Biochemist: An aspartate sits between a phenylalanine and a leucine on a helix of our target, a cupin domain-containing protein from Methanolobus.

The target reads: MKALKNDLPKTMESKELITREAEWGDMHVGYETYKQDSEWEPLHKGLPDDLCQCPHWGYLLKGRMKVKYKDHEETVNAGEAYYMEPGHVPFMEAGTELVEFSPMKEYKETMEVINRNFDLIQAKK

The starting 71-residue minibinder reads: QSVEEALKELPLNFRQRMERMLRILEKALAGEATDEDLAVLANFMDSHREEVREQFPEQFEAYERWLRRRQ

Here is the predicted structure of the unmutated complex.
């Protein structure tokens, strides 16, 4: 099974971010295009230590990503494959493009909290 | 089509949001929703009105009827 970016169904498009997603077996496949600096950190409130516990495997096609852990930080640049260990919050600079694979169970658990926080923030605007 | 069937047609992240909104709607209809729940539900319905009306017509109508009764 394979896909070009545009073969993946678009699941969100905003001024900040375009996401395209698929479920391949027990894995979530995400293709993310950041038009602005990401705002993931406030959405992690309520996760263990306010950090995402879902592991990610990916490849950075363009741009730059910083990954914050409890006691250290890592930078991923275009052209690098990455393993994002449990206990992280990512930050993507505007212009970043990546493909990312995550176990579906942990992905859904994390996204329940992320989506709840997103909806709360939107409701206050 | 059933609610479960309609939900499976949605992209994953929107499906999770919609499932949560349907649970909040059930709480609202039962008089058990918090003010925070109601604010989230109202904003979601305003932002996705056409999608909800098309894909979840019974739930959309229940929400609209519930709103009218509160006034």
């Amino acid at each position: 099974m394979k896909a070009l970016k545009n073969d993946l169904p678009k699941t969100m498009e905003s001024k900040e971010l375009i996401t395209r997603e698929a479920e391949w077996g027990d894995m979530h496949v995400g293709y993310e295009t950041y038009k602005q600096d990401s705002e993931w950190e406030p959405l992690h409130k309520g996760l263990p230590d306010d950090l995402c516990q879902c592991p990610h495997w990916g490849y950075l096609l363009k741009g730059r990503m910083k990954v914050k852990y409890k006691d250290h930080e890592e930078t991923v640049n275009a052209g690098e494959a990455y393993y994002m260990e449990p206990g992280h919050v990512p930050f993507m600079e505007a212009g970043t493009e990546l493909v990312e694979f995550s176990p579906m169970k942990e992905y859904k658990e994390t996204m329940e909290v992320i989506n709840r926080n997103f909806d709360l923030i939107q409701a206050k605007k | 089509q059933s609610v479960e069937e309609a939900l499976k047609e949605l992209p994953l992240n929107f499906r999770q949001r919609m499932e949560r909104m349907l649970r909040i709607l059930e709480k609202a209809l039962a008089g058990e929703a918090t003010d925070e729940d109601l604010a989230v539900l109202a904003n979601f319905m305003d932002s996705h009105r056409e999608e909800v009306r098309e894909q979840f017509p019974e739930q959309f109508e229940a929400y609209e009827r519930w709103l009218r009764r509160r006034q």

How do they meet?

Structural biologist: The structures and binding effects are all predictions, so experiments might disagree. That aspartate, the target's Asp119, forms salt bridges with Arg17 and Arg20 on the binder's second helix. On the same helix, Leu12 rests against the target's Met104, Tyr107 and Lys108, while the binder's third helix reaches target Leu120 and Ala123. Each binder mutant is compared with the parent, the best design so far.

Biochemist: What's the likely effect of E36K+V40S?

Structural biologist: Likely a large loss in binding. In the parent's third helix, Glu36 and Val40 both touch target Leu120, and Val40 also meets Asp119. The mutant has no reliable placement. Losing nonpolar contact may matter, but the two changes can't be separated.

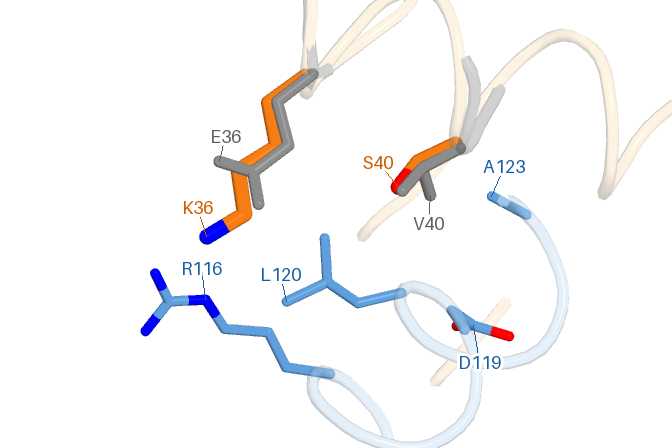
E36K+V40S overlaid on the parent's pose, with old side chains gray, new ones orange, and target Arg116, Asp119, Leu120 and Ala123 blue. Only one of the repeated predictions is pictured each time, with dashes for its possible hydrogen bonds; only those that persist from model to model count as bonds in the text.

Biochemist: Should I worry about L29E+R70K?

Structural biologist: No, binding is predicted to improve, and this becomes the parent. Neither position, on the second and fourth helices respectively, keeps steady contact with the target before or after, so the contacts don't explain the gain.

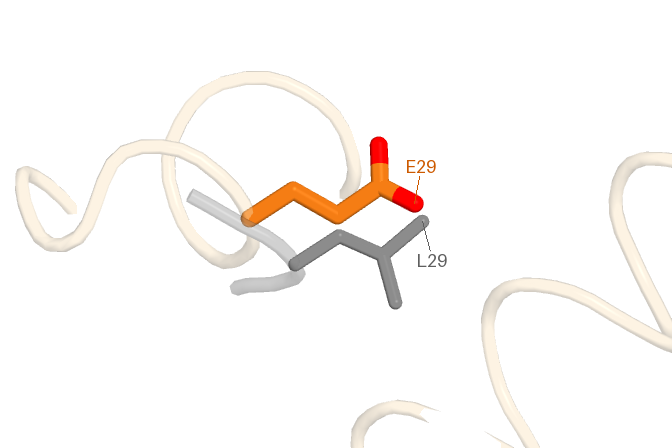
L29E, with no target residue near enough to show.

Biochemist: Quick check on R17N+R20A: gain, loss, or wash?

Structural biologist: A large predicted loss. The parent's Arg17 lies against target Asn115 and Phe118 and pairs with Asp119, while its Arg20 leans on target Arg116. The mutant docks unconvincingly, perhaps because short, neutral side chains supply neither the reach nor the charge.

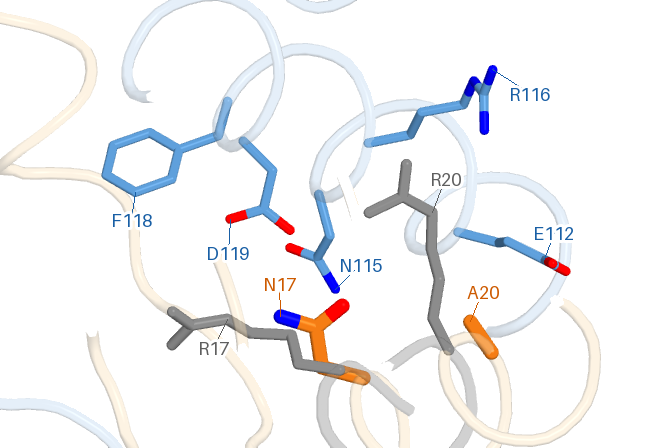
R17N+R20A beside target Asn115, Arg116, Phe118 and Asp119.

Biochemist: Would N43W bind less well than the parent?

Structural biologist: Yes, less well in the model. On the third helix, Asn43 touches target Ala123, and tryptophan adds Asp119 and Gln122. Despite other gains, binder Gln16, Arg17 and Met21 lose contacts with target Asn115, Phe118 and Asp119, respectively. The bulky ring may unsettle the fit.

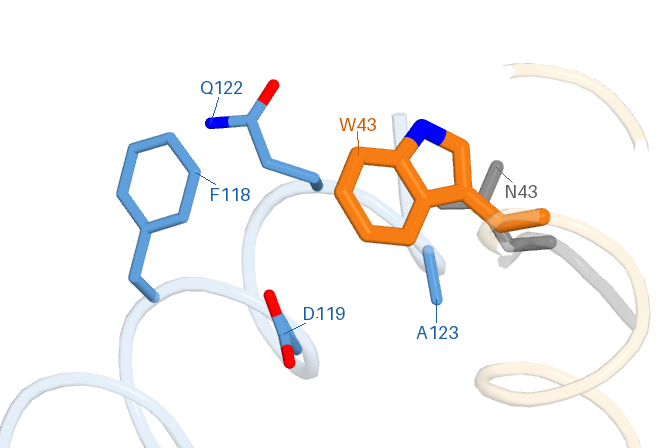
N43W beside target Phe118, Asp119, Gln122 and Ala123.

Biochemist: Does binding rise after N13T+R20D?

Structural biologist: No, it is predicted to fall sharply. The parent's Asn13, on the second helix, hydrogen-bonds to target Glu21, Tyr107 and Asn115. The mutant removes that amide, reverses the charge at position 20, and has no dependable pose. Either change could be responsible.

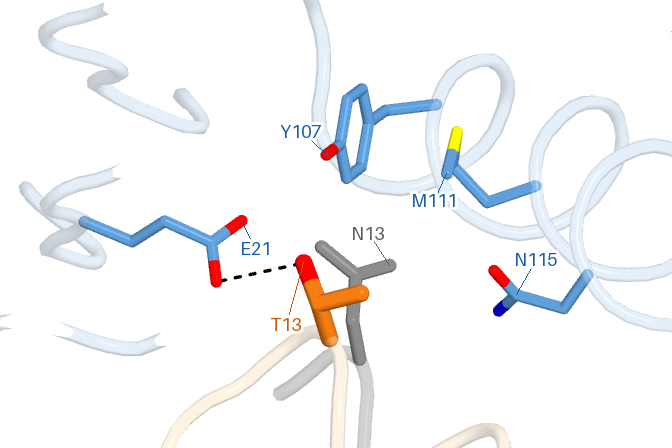
N13T among target Glu21, Tyr107, Met111 and Asn115.

Biochemist: What should I expect from E36R?

Structural biologist: Likely a loss. Arginine touches target Leu120 just as glutamate does, so lost contact isn't the explanation. A positive charge may be less welcome near the target's Arg116.

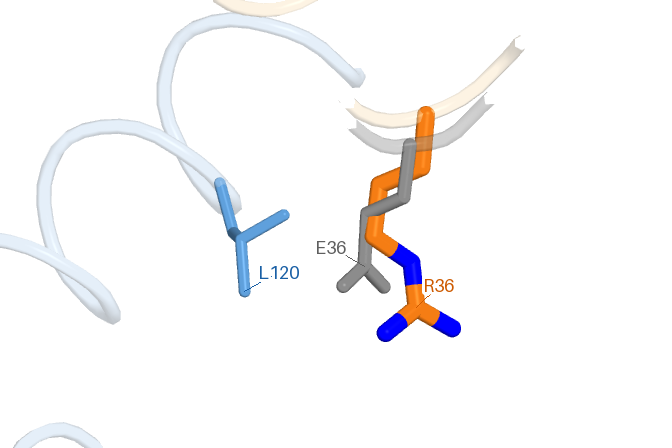
E36R beside target Leu120.

Biochemist: Is N43A anything to worry about?

Structural biologist: Yes, binding is predicted to worsen. Alanine still meets target Ala123, so the contacts leave this unexplained, though asparagine's polar amide may suit that edge of the interface.

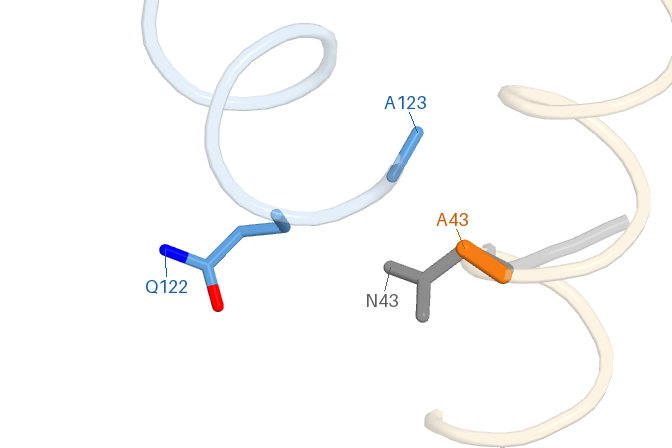
N43A beside target Gln122 and Ala123.

Biochemist: And F14M: gain, loss, or wash?

Structural biologist: A predicted gain, and it carries forward. Neither side chain steadily touches the target from this second-helix position. Binder Gln16 gains contact with target Glu112, while binder Asn13 loses its hydrogen bond to target Asn115. The benefit may be indirect, through how the helix settles.

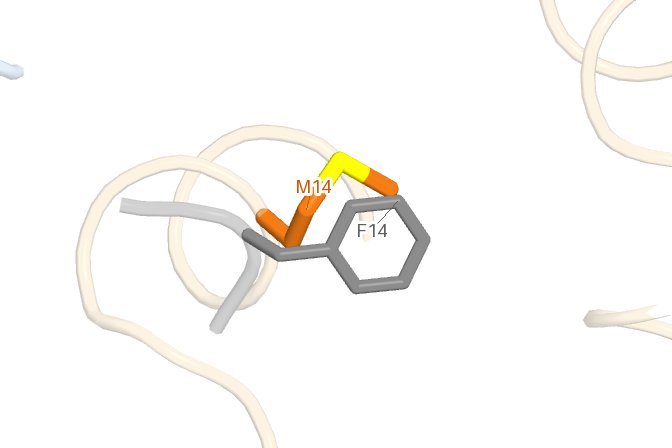
F14M, with no target residue close enough to draw.

Biochemist: Would L12A+R20I bind less well than this parent?

Structural biologist: Yes, far less well by prediction, with no clear docking. The parent's Leu12 contacts target Tyr107 and Lys108, and its Arg20 hydrogen-bonds to the backbone of target Glu112. Alanine offers less surface and isoleucine's side chain cannot make that bond, so both may contribute.

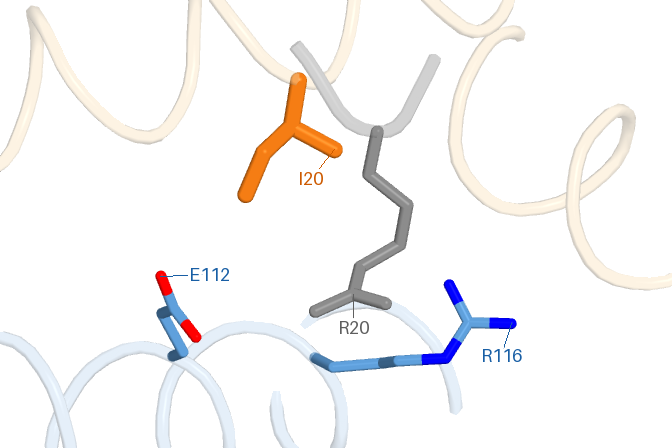
R20I beside target Glu112 and Arg116.

Biochemist: Does binding go up with N13K+R20W?

Structural biologist: No, computed binding drops steeply. The parent's Asn13 only grazes target Thr11, Met12, Glu21 and Asn115, while its Arg20 engages target Glu112 and Arg116. Both replacements are larger and might crowd the interface, but the mutant's placement is too uncertain to tell.

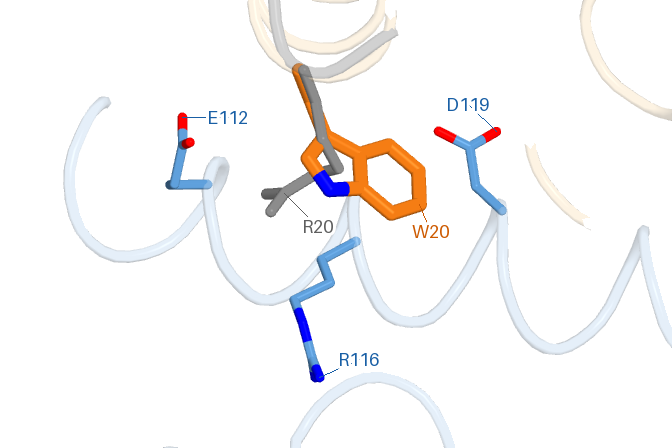
R20W overlaid on the parent's pose, near target Glu112, Arg116 and Asp119.

Biochemist: What's the likely effect of N43W now that the binder has Met14?

Structural biologist: Likely a loss again. Tryptophan keeps asparagine's contacts with target Gln122 and Ala123 and reaches Asp119, but binder Met21 again loses touch with that aspartate. It looks like a poor trade.

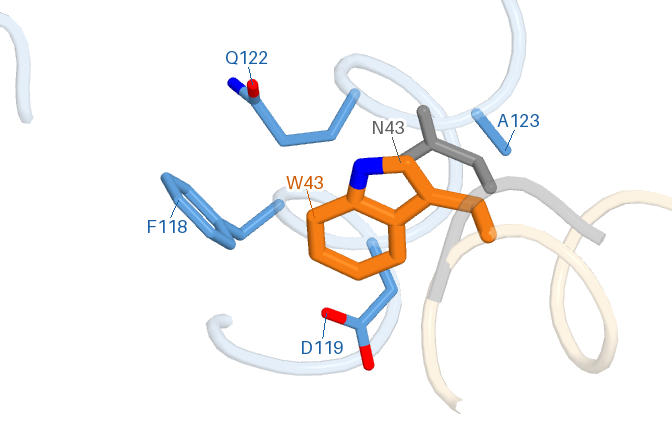
N43W near target Phe118, Asp119, Gln122 and Ala123.

Biochemist: Should E36V concern me?

Structural biologist: Yes, binding is expected to weaken. Valine only brushes target Leu120, where glutamate rests against it. Taken with the arginine mutant, that suggests both reach and charge matter here.

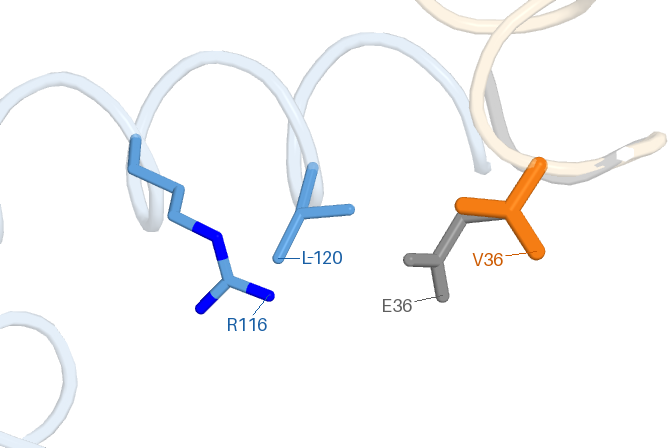
E36V near target Arg116 and Leu120.

Biochemist: Is R20Y a gain, a loss, or a wash?

Structural biologist: A modelled loss. Tyrosine touches target Glu112 and hydrogen-bonds to Arg116, but gives up arginine's bond to the Glu112 backbone. Binder Leu12 also moves from target Tyr107 and Lys108 to Glu21 and Ala22, suggesting a shifted fit.

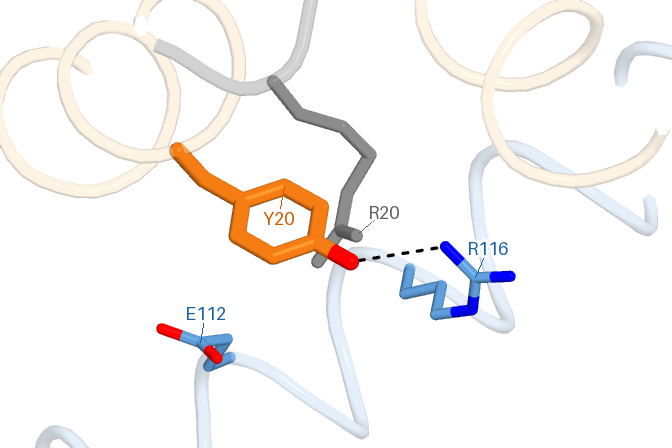
R20Y beside target Glu112 and Arg116.

Biochemist: Would R20D alone bind less well than the parent?

Structural biologist: Yes, far less well in the prediction. Aspartate loses arginine's hydrogen bond and packing, and binder Leu12 shifts as before. It also puts a negative charge near target Glu112, and that repulsion may be why it fares worse than tyrosine on this parent.

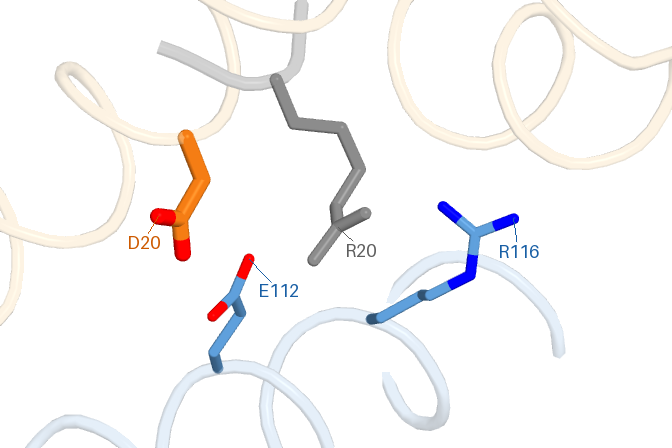
R20D beside target Glu112 and Arg116.

Biochemist: Does binding rise with R17N+R20D?

Structural biologist: No, it is predicted to fall a long way, with no trustworthy pose. This removes the Arg17 salt bridge to target Asp119, but R20D is so damaging alone that the cost of R17N remains unknown.

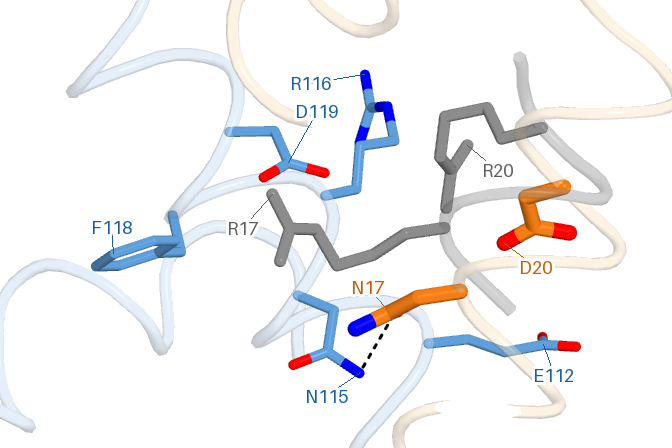
R17N+R20D near target Glu112, Asn115, Arg116, Phe118 and Asp119.

Biochemist: What is N13Q likely to do?

Structural biologist: Likely weaken binding greatly. Like asparagine, glutamine only skims target Met12, Glu21 and Asn115. Yet binder Gln16 loses its contact with target Met111 and its hydrogen bond to the Glu112 backbone. One extra methylene may be enough to displace that neighbour.

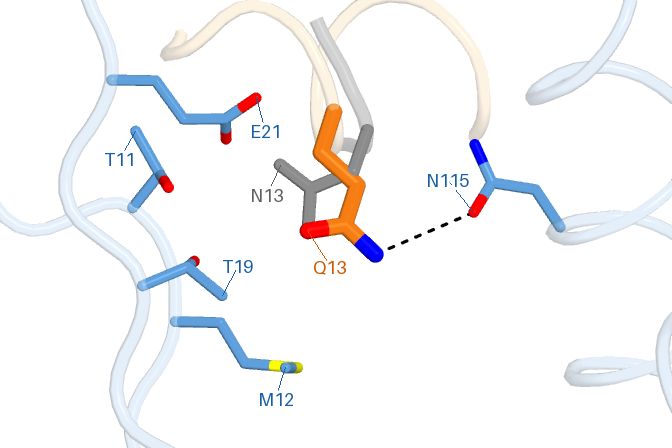
N13Q among target Thr11, Met12, Thr19, Glu21 and Asn115.

Biochemist: Should I be worried about L12F?

Structural biologist: No, predicted binding improves greatly, and this becomes the parent. Phenylalanine keeps leucine's contacts with target Tyr107 and Lys108 and adds Glu23, His28 and Met104. The broad ring probably fills the space between the target's helix and strands better. Binder Asn13 also gains hydrogen bonds to target Glu21, one involving backbone.

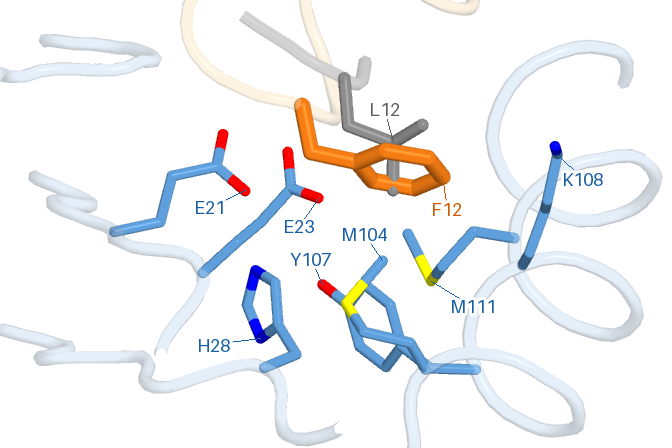
L12F among target Glu23, His28, Met104, Tyr107 and Lys108.

Biochemist: Quick check on M21L+F44M: gain, loss, or wash?

Structural biologist: A large computed loss. The parent's Met21, on the second helix, rests on target Asp119, which its Phe44, on the third, just grazes. The mutant has no convincing placement. Packing between those helices may suffer, but neither change is isolated.

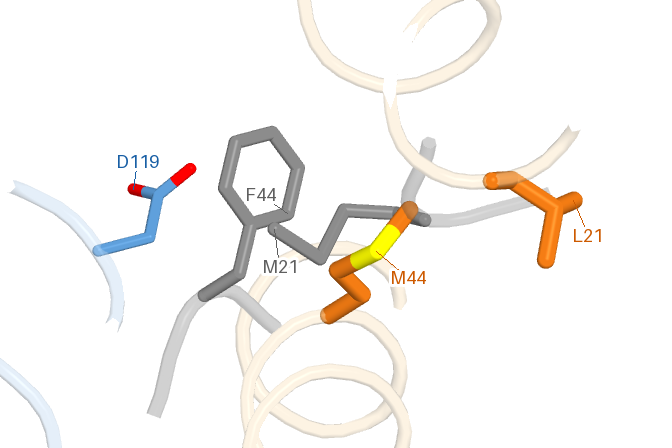
M21L+F44M overlaid on the parent's pose, beside target Asp119.

Biochemist: With Phe12 in the binder, would R20Y bind less well than the parent?

Structural biologist: Yes, far less well in the model. Here Arg20 forms a salt bridge with target Asp119, which tyrosine trades for contact with Glu112 and a hydrogen bond to Arg116. Binder Phe12 loses target Glu23, and binder Asn13 loses its backbone bond to target Glu21. New salt bridges elsewhere apparently don't compensate.

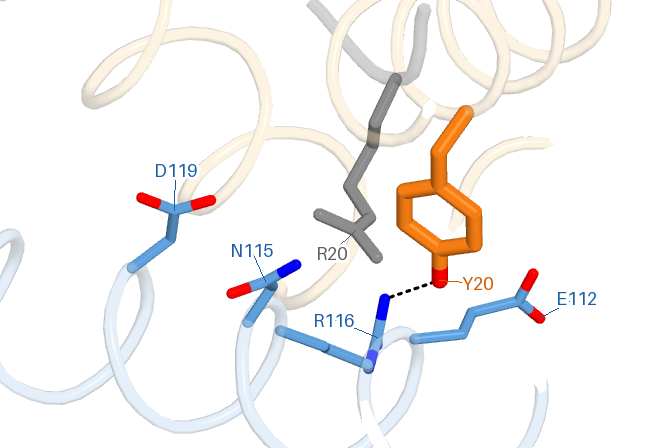
R20Y near target Glu112, Asn115, Arg116 and Asp119.

Biochemist: Which design comes out best overall?

Structural biologist: The one carrying L12F+F14M+L29E+R70K, predicted to bind far better than the start, with a confidently modelled interface.

Its sequence is: QSVEEALKELPFNMRQRMERMLRILEKAEAGEATDEDLAVLANFMDSHREEVREQFPEQFEAYERWLRRKQ

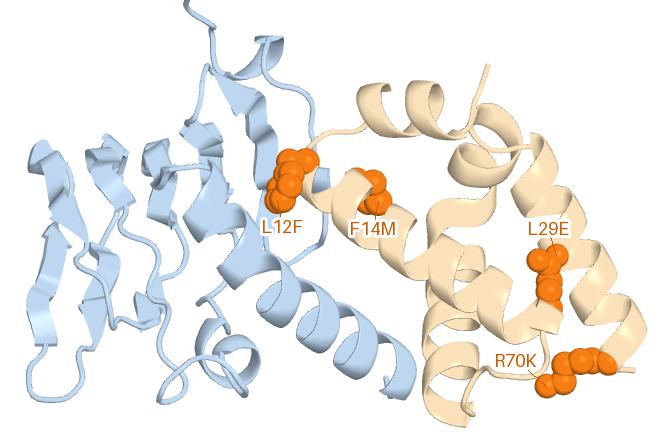
The whole final complex, with the target pale blue, the binder pale orange, and side chains that differ from the start as orange spheres.

Biochemist: So what does this target want from a binder?

Structural biologist: The predictions favor an interface led by the binder's second helix. Position 12 suits an aromatic ring against target His28, Met104 and Tyr107. Position 13 suits a short amide bonding to target Glu21, Tyr107 and Asn115, with binder Gln16 bonding to the target's backbone nearby. Arginines at 17 and 20 pair with target Asp119, though only Arg20 is tested alone. Around them, the predictions favor the binder's Met14, Glu36 and Asn43, and keeping Met21, Val40 and Phe44, where the evidence comes only from paired changes. They argue against lengthening position 13, putting valine or a positive charge at 36, using tryptophan or alanine at 43, and replacing Arg20, especially with an acid.